Sequence changes in an antibody Fv against a Cytophagales nucleotidyltransferase

The target was a nucleotidyltransferase from Cytophagales: MAYDDPNHNVFEIFKRNAVEYMVVGGFAVSYYGDYRKSKTASGHELDKPDLDFWYNPSYENYYRLLNALQELGRDVTRYRDDPAPSPKKSVFKYEFDDYTLDVLPIIKASLKFWEAYTRRKVIEQNGIEIPFISLDDLIQDKQAMGRQKDLADIENLKRNNPPQVS

The starting Fv had these heavy (HC) and light (LC) chains, each numbered sequentially: VH: EVKLVESGGDLVKPGGSLKLSCAASGFTFSKYPISWVRQTPDKRLEWVATISAARGKTYYPDSVKGRFTISRDNAKNTLYLQMSSLKSEDTAMYYCARRDYTYGPLLEYWGQGTTVTVSS VL: DIELTQSPSSLTVTAGEKVTMSCKSSQSFDDDGDDDDLITWYQQKPGQPPKLLIYWDSTRASGVPDRFTGSGSGRDFTLTISSVQAEDLAVYYCQNHVKLPFTFGAGTKLELK

The two are predicted to dock like this:
């Protein structure tokens, strides 16, 4: 996971700044699947986790996001300097010592952020809340991406999360 | 305490020039975008100019573009507005205002203003 | 340019009354027409500069009493004062602060008996 210290943990910092976001991508796949750590033999599965956050690209949330990134130690002055920002087109990519962070205003699936947000799954790990995209929405995003590794992720997710018999 | 003090307002004739100053204190001046906003005699507010912190980029509405130049001297903590080709509609109280760095482009801190009168 | 139409232009009320004033945008602030366009409200008392009152439609600035409430959606925004006090004598302005050029409404003047 990111930092064990709650005061410097990326998930805690985003919660503390009231950022509206969900964890997507490979980290969400690992949560719903059996993957507990990055594979070392693949270019996208390293010891260092890759975190992908889908954020609500509203103006209000954009500045909450900038506050969170500043608390993570990033210089956000150039973004605050922009008198007319475009949150729907703003992507943030950072490398930290123990993870990488991509913060994206859009995903490949044709989903509205707020609708997906109401379906999010908030999970507690080591006392820290992590808001994940729902399983169904994650699968939809992987289907929209359509790469071989994404199709493999879908099969892994379905295998590890079979439909419940009612 | 954040303080912004405008000066340099005067009576000028149409076609004339004038330079306004805004002295800043109580914050790290070089890190903040700063704006000029004017209030005409009928009490309407109009944004006039903004200068960025990091790259010194400047922004103007069409009503003053080409006639007004915003600048800053970070060593003196001072913002300037150079006005030229002044018109009667430029008559106003001119405020400098600092953008709220934390909450976006909000004008949270305002000076007391300086009056420019353009009259023949 | 985004034009902000404020109404009414003036109000005369007694202390303790509830007042509501309106700010309407001529167009969406976003080319895509989503609902994240937001308005800022300023209060200007006689002889003073404007003072930030409400931002992000509904968030009160530091030190603003809870009798001030901002709301709105789409292109229609309101400022409400639940029980007007003598110190609320001012002109109230709405502002577009997200799309260049930044524009203000013409103001609503609040007068007290």
């Amino acid at each position: 996971m990111a930092y064990d210290d709650p005061n410097h943990n990326v998930f805690e910092i985003f919660k503390r700044n009231a950022v509206e976001y969900m964890v997507v991508g490979g980290f969400a796949v690992s949560y719903y699947g059996d993957y507990r750590k990055s594979k070392t033999a693949s270019g996208h599965e390293l010891d260092k986790p890759d975190l992908d956050f889908w954020y609500n690209p509203s103006y209000e949330n954009y500045y909450r996001l900038l506050n969170a990134l500043q608390e993570l130690g990033r210089d956000v002055t150039r973004y605050r300097d922009d008198p007319a920002p475009s949150p729907k087109k703003s992507v943030f990519k950072y490398e930290f010592d123990d993870y990488t962070l991509d913060v994206l205003p859009i995903i490949k699936a044709s989903l509205k952020f707020w609708e997906a947000y109401t379906r999010r799954k908030v999970i507690e790990q080591n006392g820290i809340e992590i808001p994940f995209i729902s399983l169904d929405d994650l699968i939809q995003d992987k289907q929209a991406m359509g790469r071989q590794k994404d199709l493999a992720d879908i099969e892994n997710l379905k295998r590890n999360n079979p439909p419940q018999v009612s | 305490e954040v303080k912004l003090v405008e000066s340099g307002g005067d009576l000028v004739k149409p076609g004339g020039s004038l330079k306004l100053s805004c002295a800043a204190s109580g914050f790290t001046f070089s890190k903040y975008p700063i704006s000029w906003v004017r209030q005409t005699p009928d009490k309407r507010l109009e944004w006039v100019a903004t200068i960025s912190a990091a790259r010194g980029k400047t922004y103007y509405p069409d009503s003053v573009k080409g006639r007004f130049t915003i600048s800053r001297d970070n060593a003196k903590n001072t913002l300037y507005l150079q006005m030229s080709s002044l018109k009667s509609e430029d008559t106003a109280m001119y405020y400098c205002a600092r953008r709220d760095y934390t909450y976006g482009p909000l004008l949270e801190y305002w000076g007391q203003g300086t009056t420019v009168t353009v009259s023949s | 340019d985004i034009e902000l139409t404020q109404s009414p232009s003036s109000l005369t009320v007694t202390a303790g009354e509830k007042v509501t004033m309106s700010c309407k945008s001529s167009q969406s602030f976003d080319d895509d027409g989503d609902d994240d366009d937001l308005i800022t409200w300023y209060q200007q008392k006689p002889g003073q500069p404007p003072k930030l009152l409400i931002y992000w439609d509904s968030t009160r600035a530091s030190g603003v009493p809870d009798r001030f409430t901002g709301s709105g959606s789409g292109r229609d925004f309101t400022l409400t004062i639940s029980s007007v006090q003598a110190e609320d004598l001012a002109v109230y302005y709405c502002q577009n602060h997200v799309k260049l050029p930044f524009t203000f409404g013409a103001g609503t003047k609040l007068e007290l008996k």

All structures and binding outcomes were computed, and none was tested by experiment.

The first design combined LC W56G in CDR-L2 with LC L100N in CDR-L3, and predicted binding was far weaker. LC W56 had rested against target Y59 and E60, and LC L100 against target A84. The variant could not be placed reliably on the target. Lost hydrophobic packing was a likely cause, though neither change was tested alone. The starting Fv remained the working design.

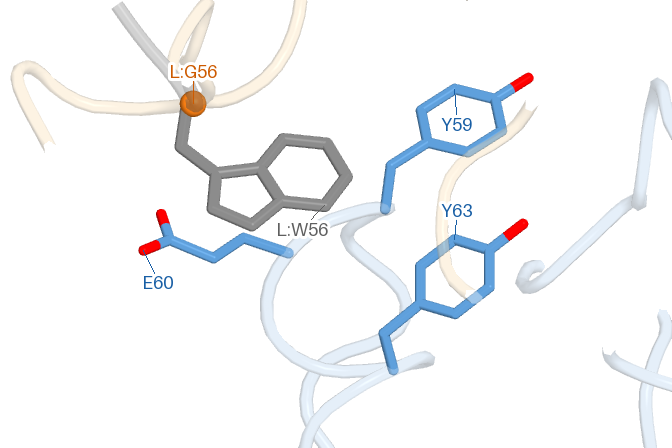
LC W56G laid onto the earlier pose by target Y59, E60 and Y63, with the old side chain gray, the new one orange and target residues blue. In every panel, a dashed line is a polar contact in that particular model; the text counts only contacts that most of the models share.

LC L38I in CDR-L1 made the Fv more likely to bind, by the model. Neither side chain held a stable target contact, so the effect was probably indirect. LC D37 gained a hydrogen bond to the backbone of target E60 and LC T59 also bonded to E60, while HC R99 lost its bond to the target R80 backbone. The change was kept.

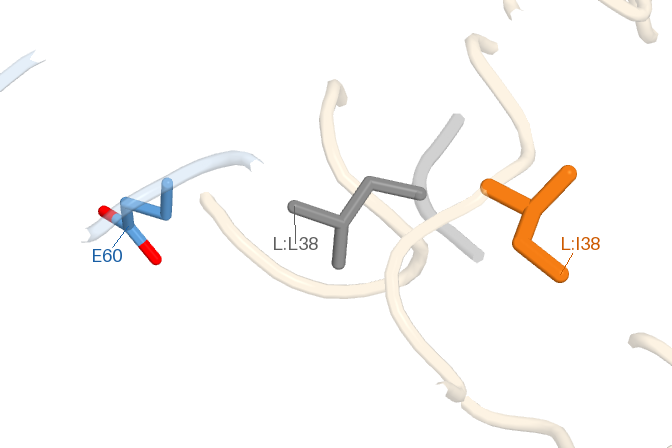
LC L38I, shown with target E60.

With LC D30W in CDR-L1, predicted binding was weaker. The aspartate had only grazed target K88, whereas the tryptophan lay against target Y59 and P87. LC D32 and D34 gained salt bridges to target K88, but LC D37 lost its hold on target Y59, and HC T102 its backbone hydrogen bond to target N67. The bulky ring may have displaced more useful contacts than it added, and it was dropped.

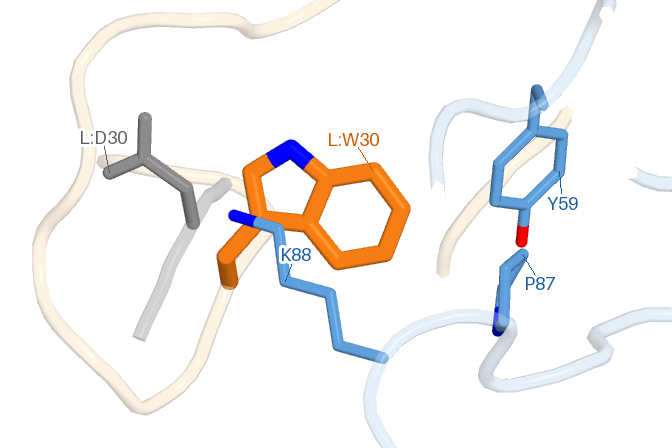
LC D30W, shown with target Y59, P87 and K88.

HC P33L in CDR-H1 strengthened predicted binding. Proline had scarcely reached target R80 and D81, while leucine packed against target D81 and P83, and HC R55 gained contacts with target R78 and D81. The longer nonpolar side chain probably filled this space better, outweighing the backbone hydrogen bonds lost by HC Y101 and T102. It entered the working design.

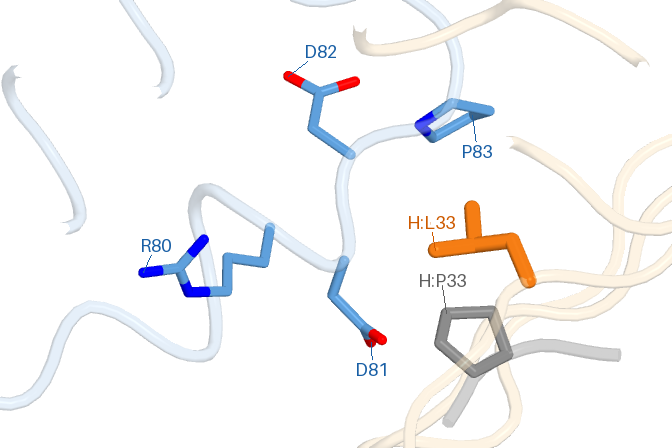
HC P33L, shown with target R80, D81, D82 and P83.

LC D34E in CDR-L1 left predicted binding about the same. The aspartate had no lasting target contact, and the longer glutamate merely brushed target K88. It was not adopted.

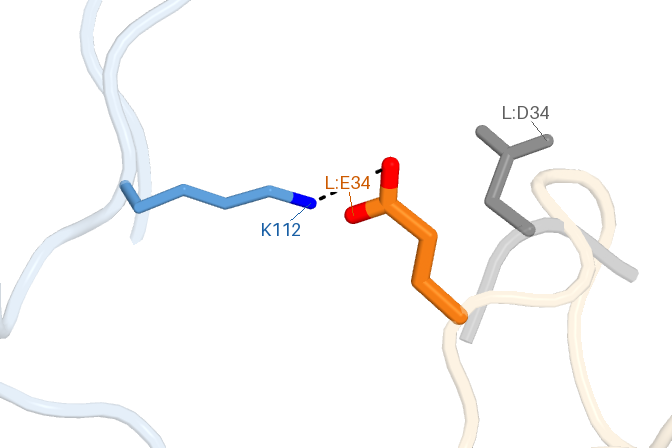
LC D34E, shown with target K112.

A design pairing HC R55K in CDR-H2 with LC F102Q in CDR-L3 was about as likely to bind, by the model. The arginine had packed against target R78, formed hydrogen bonds with R78 and D81, and made a salt bridge to D81. Lysine only skimmed D81. Glutamine likewise reduced the phenylalanine's packing against target P83 and A84 to a faint touch on P83. A restored backbone bond from HC Y101 to target R80 may have partly compensated. Neither change was kept.

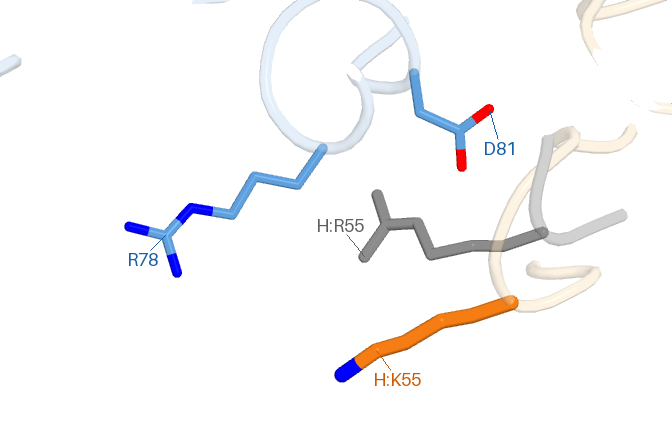
HC R55K, shown with target R78 and D81.

LC D31P in CDR-L1 had no clear effect on predicted binding. Neither residue engaged the target consistently, and the working design stood.

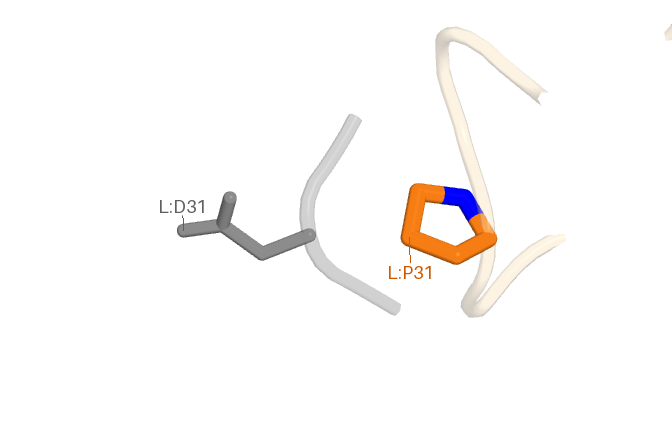
LC D31P, with the old binder laid onto the new pose and no target residue near enough to draw.

Predicted binding also held level with LC D36S in the same loop. This position lacked a stable contact before and after, although LC D34 gained a salt bridge to target K112. The serine was set aside.

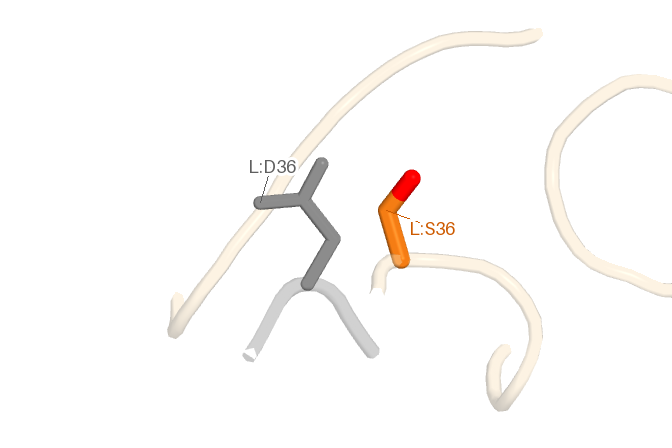
LC D36S, with no target residue near enough to draw.

HC R55Y and HC Y59I in CDR-H2, together with LC V98M in CDR-L3, gave similar predicted binding. The new tyrosine lacked the arginine's salt bridge but lay against target R78 and D81 and kept the backbone bond to D81. Isoleucine preserved the packing against target P83, and methionine kept that against target Y59 while adding a backbone hydrogen bond. Elsewhere, HC K57 took up contact with target P83 as LC F102 lost it. The exchanges apparently balanced, and none was retained.

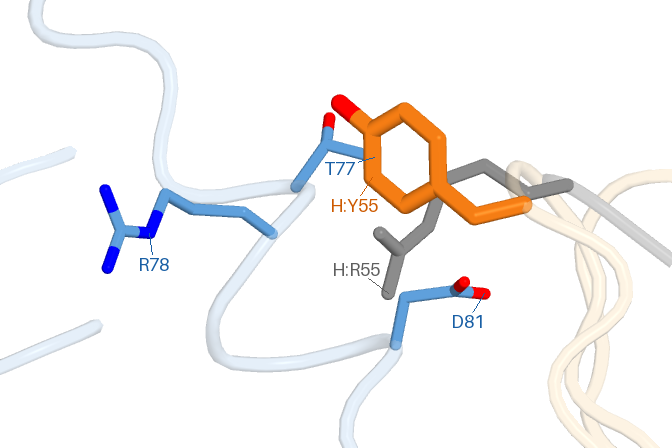
HC R55Y, shown with target T77, R78 and D81.

HC R55M alone made the Fv neither more nor less likely to bind, by the model. Methionine packed against target D81 and kept the backbone bond to it, but gave up the salt bridge and the contacts with target R78. This suggested that the positive charge contributed little. The working design kept its arginine.

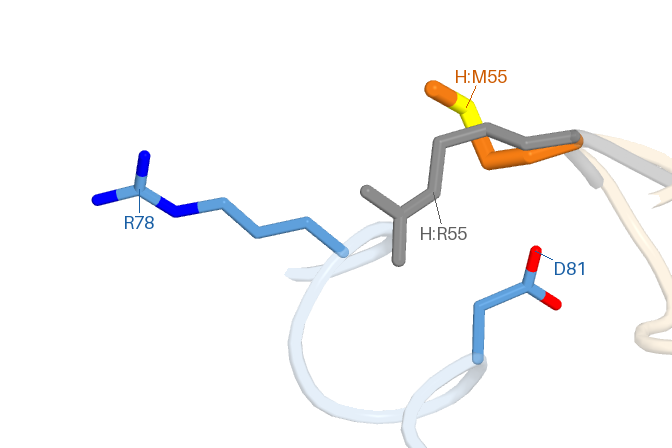
HC R55M, shown with target R78 and D81.

The next design joined HC S52G and HC R55N in CDR-H2 with LC D31K, and predicted binding was essentially unchanged. Serine and arginine had both hydrogen-bonded to target D81, which their replacements hardly reached, and LC K31 found no steady partner. New bonds from HC Y101 to target R80 and from LC D37 to target Y59 may have offset the losses. These changes were not carried forward.

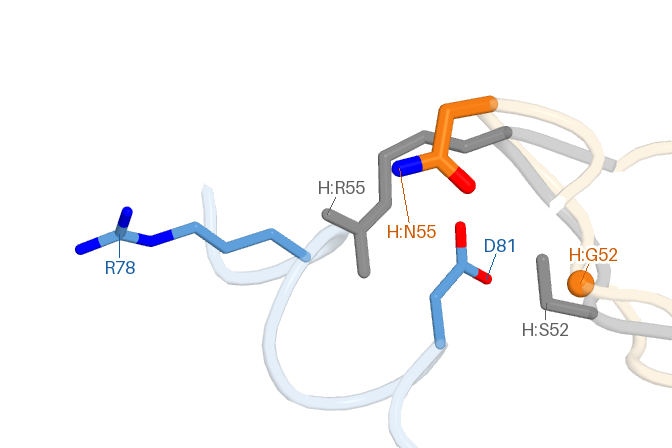
HC R55N and HC S52G, shown with target R78 and D81.

HC A53S in CDR-H2, HC R99A in CDR-H3 and LC D35S in CDR-L1 together gave stronger predicted binding. HC S53 kept the backbone hydrogen bond to target D81 and added a bond through its hydroxyl, a good partner for a carboxylate. HC A99 gave up the arginine's bonds to target Y63 and the backbone of D82 and P83, while HC P105 settled against target Y63 and P83, perhaps using the freed space. LC S35 traded a salt bridge with target K88 for packing against target S58. All three were kept, though their contributions could not be separated.

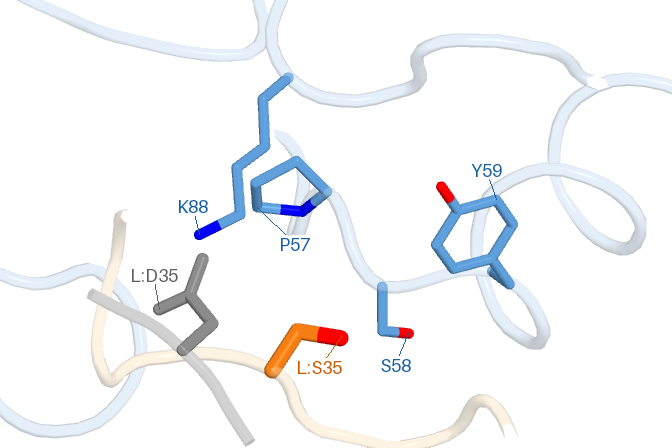
LC D35S, with the old binder laid onto the new pose, by target P57, S58, Y59 and K88.

With HC D100S and HC Y103V in CDR-H3, the Fv was more likely to bind, by the model. Neither original residue had a stable target contact, and of the new pair only valine grazed target Y63. Between them, however, HC Y101 gained a hydrogen bond to target Q70 and HC T102 a backbone bond to target N67, suggesting a better seated loop. Both changes joined the working design.

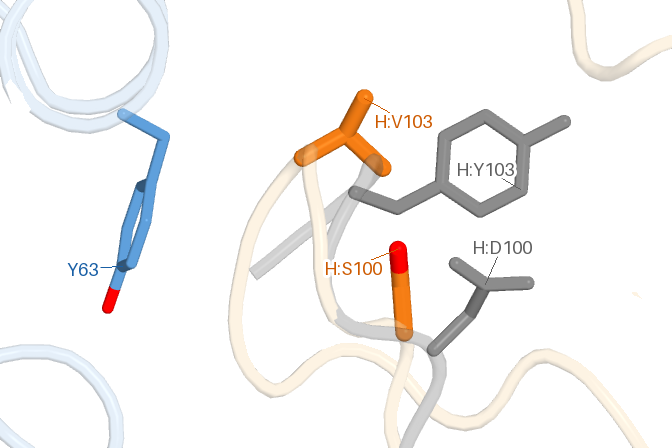
HC Y103V and HC D100S, shown with target Y63.

Combining HC T50S in CDR-H2, LC D37E in CDR-L1 and LC H97Y in CDR-L3 made predicted binding far weaker. LC D37 had nestled against target S58 and Y59, hydrogen-bonding to S58 and the backbone of Y59 and E60. Glutamate held none of these contacts. The other two positions had only brushed target P83, a touch that LC Y97 kept and HC S50 lost. Salt bridges from LC D30 and D34 to target K88 and K112 also disappeared. Glutamate's extra length was a plausible cause, but it was not tested alone. The design was discarded.

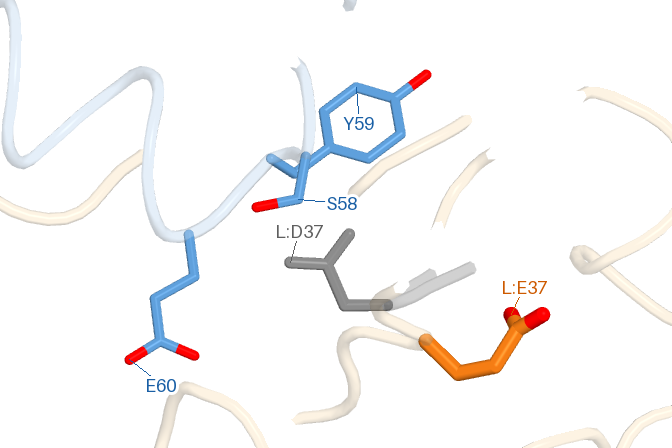
LC D37E, shown with target S58, Y59 and E60.

LC D34E, retried on the updated working design, left predicted binding about where it was. The aspartate's salt bridge to target K112 gave way to packing against that lysine and a hydrogen bond to the target F113 backbone, apparently an even trade. The change was not kept.

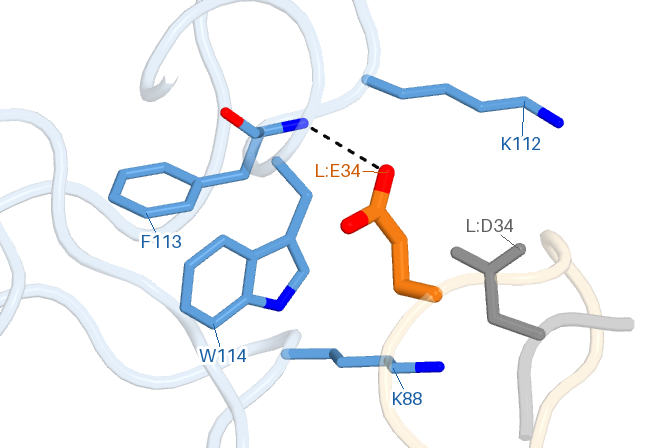
LC D34E, shown with target K88, K112, F113 and W114.

The best design carried HC P33L, A53S, R99A, D100S and Y103V with LC D35S and L38I. It had a confidently modelled interface and far stronger predicted binding than the start: VH: EVKLVESGGDLVKPGGSLKLSCAASGFTFSKYLISWVRQTPDKRLEWVATISSARGKTYYPDSVKGRFTISRDNAKNTLYLQMSSLKSEDTAMYYCARASYTVGPLLEYWGQGTTVTVSS VL: DIELTQSPSSLTVTAGEKVTMSCKSSQSFDDDGDSDDIITWYQQKPGQPPKLLIYWDSTRASGVPDRFTGSGSGRDFTLTISSVQAEDLAVYYCQNHVKLPFTFGAGTKLELK

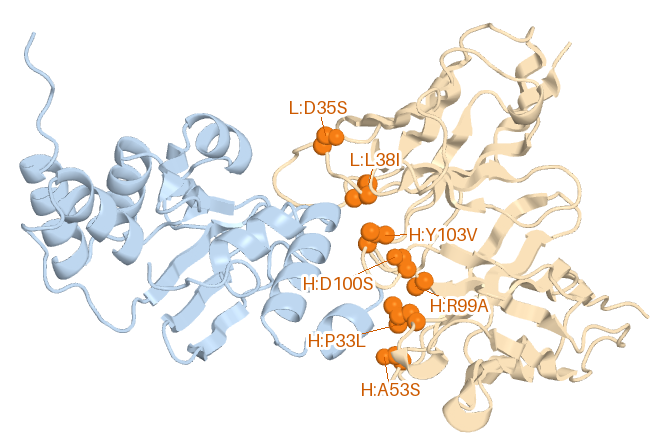
The final complex, with the target pale blue, the binder pale orange and side chains that differ from the start as orange spheres.

Overall, the predictions favored nonpolar or aromatic cover on two target patches: HC L33, Y59 and P105 with LC L100 and F102 around target P83 and A84, and LC I38, W56 and V98 around target Y59. They favored short polar side chains alongside, notably HC S53 at target D81 and LC D37 at target S58 to E60. Acidic LC D30, D32 and D34 met target K88 and K112, while HC Y101 and T102 bonded to target Q70, R80 and N67, possibly helped by smaller neighbors in CDR-H3. HC position 55 and LC positions 31, 34 and 36 tolerated the replacements tried, without predicted gain. The predictions disfavored tryptophan at LC 30 and, on the evidence of combined changes, lengthening LC D37 or stripping the hydrophobic side chains from LC W56 and L100.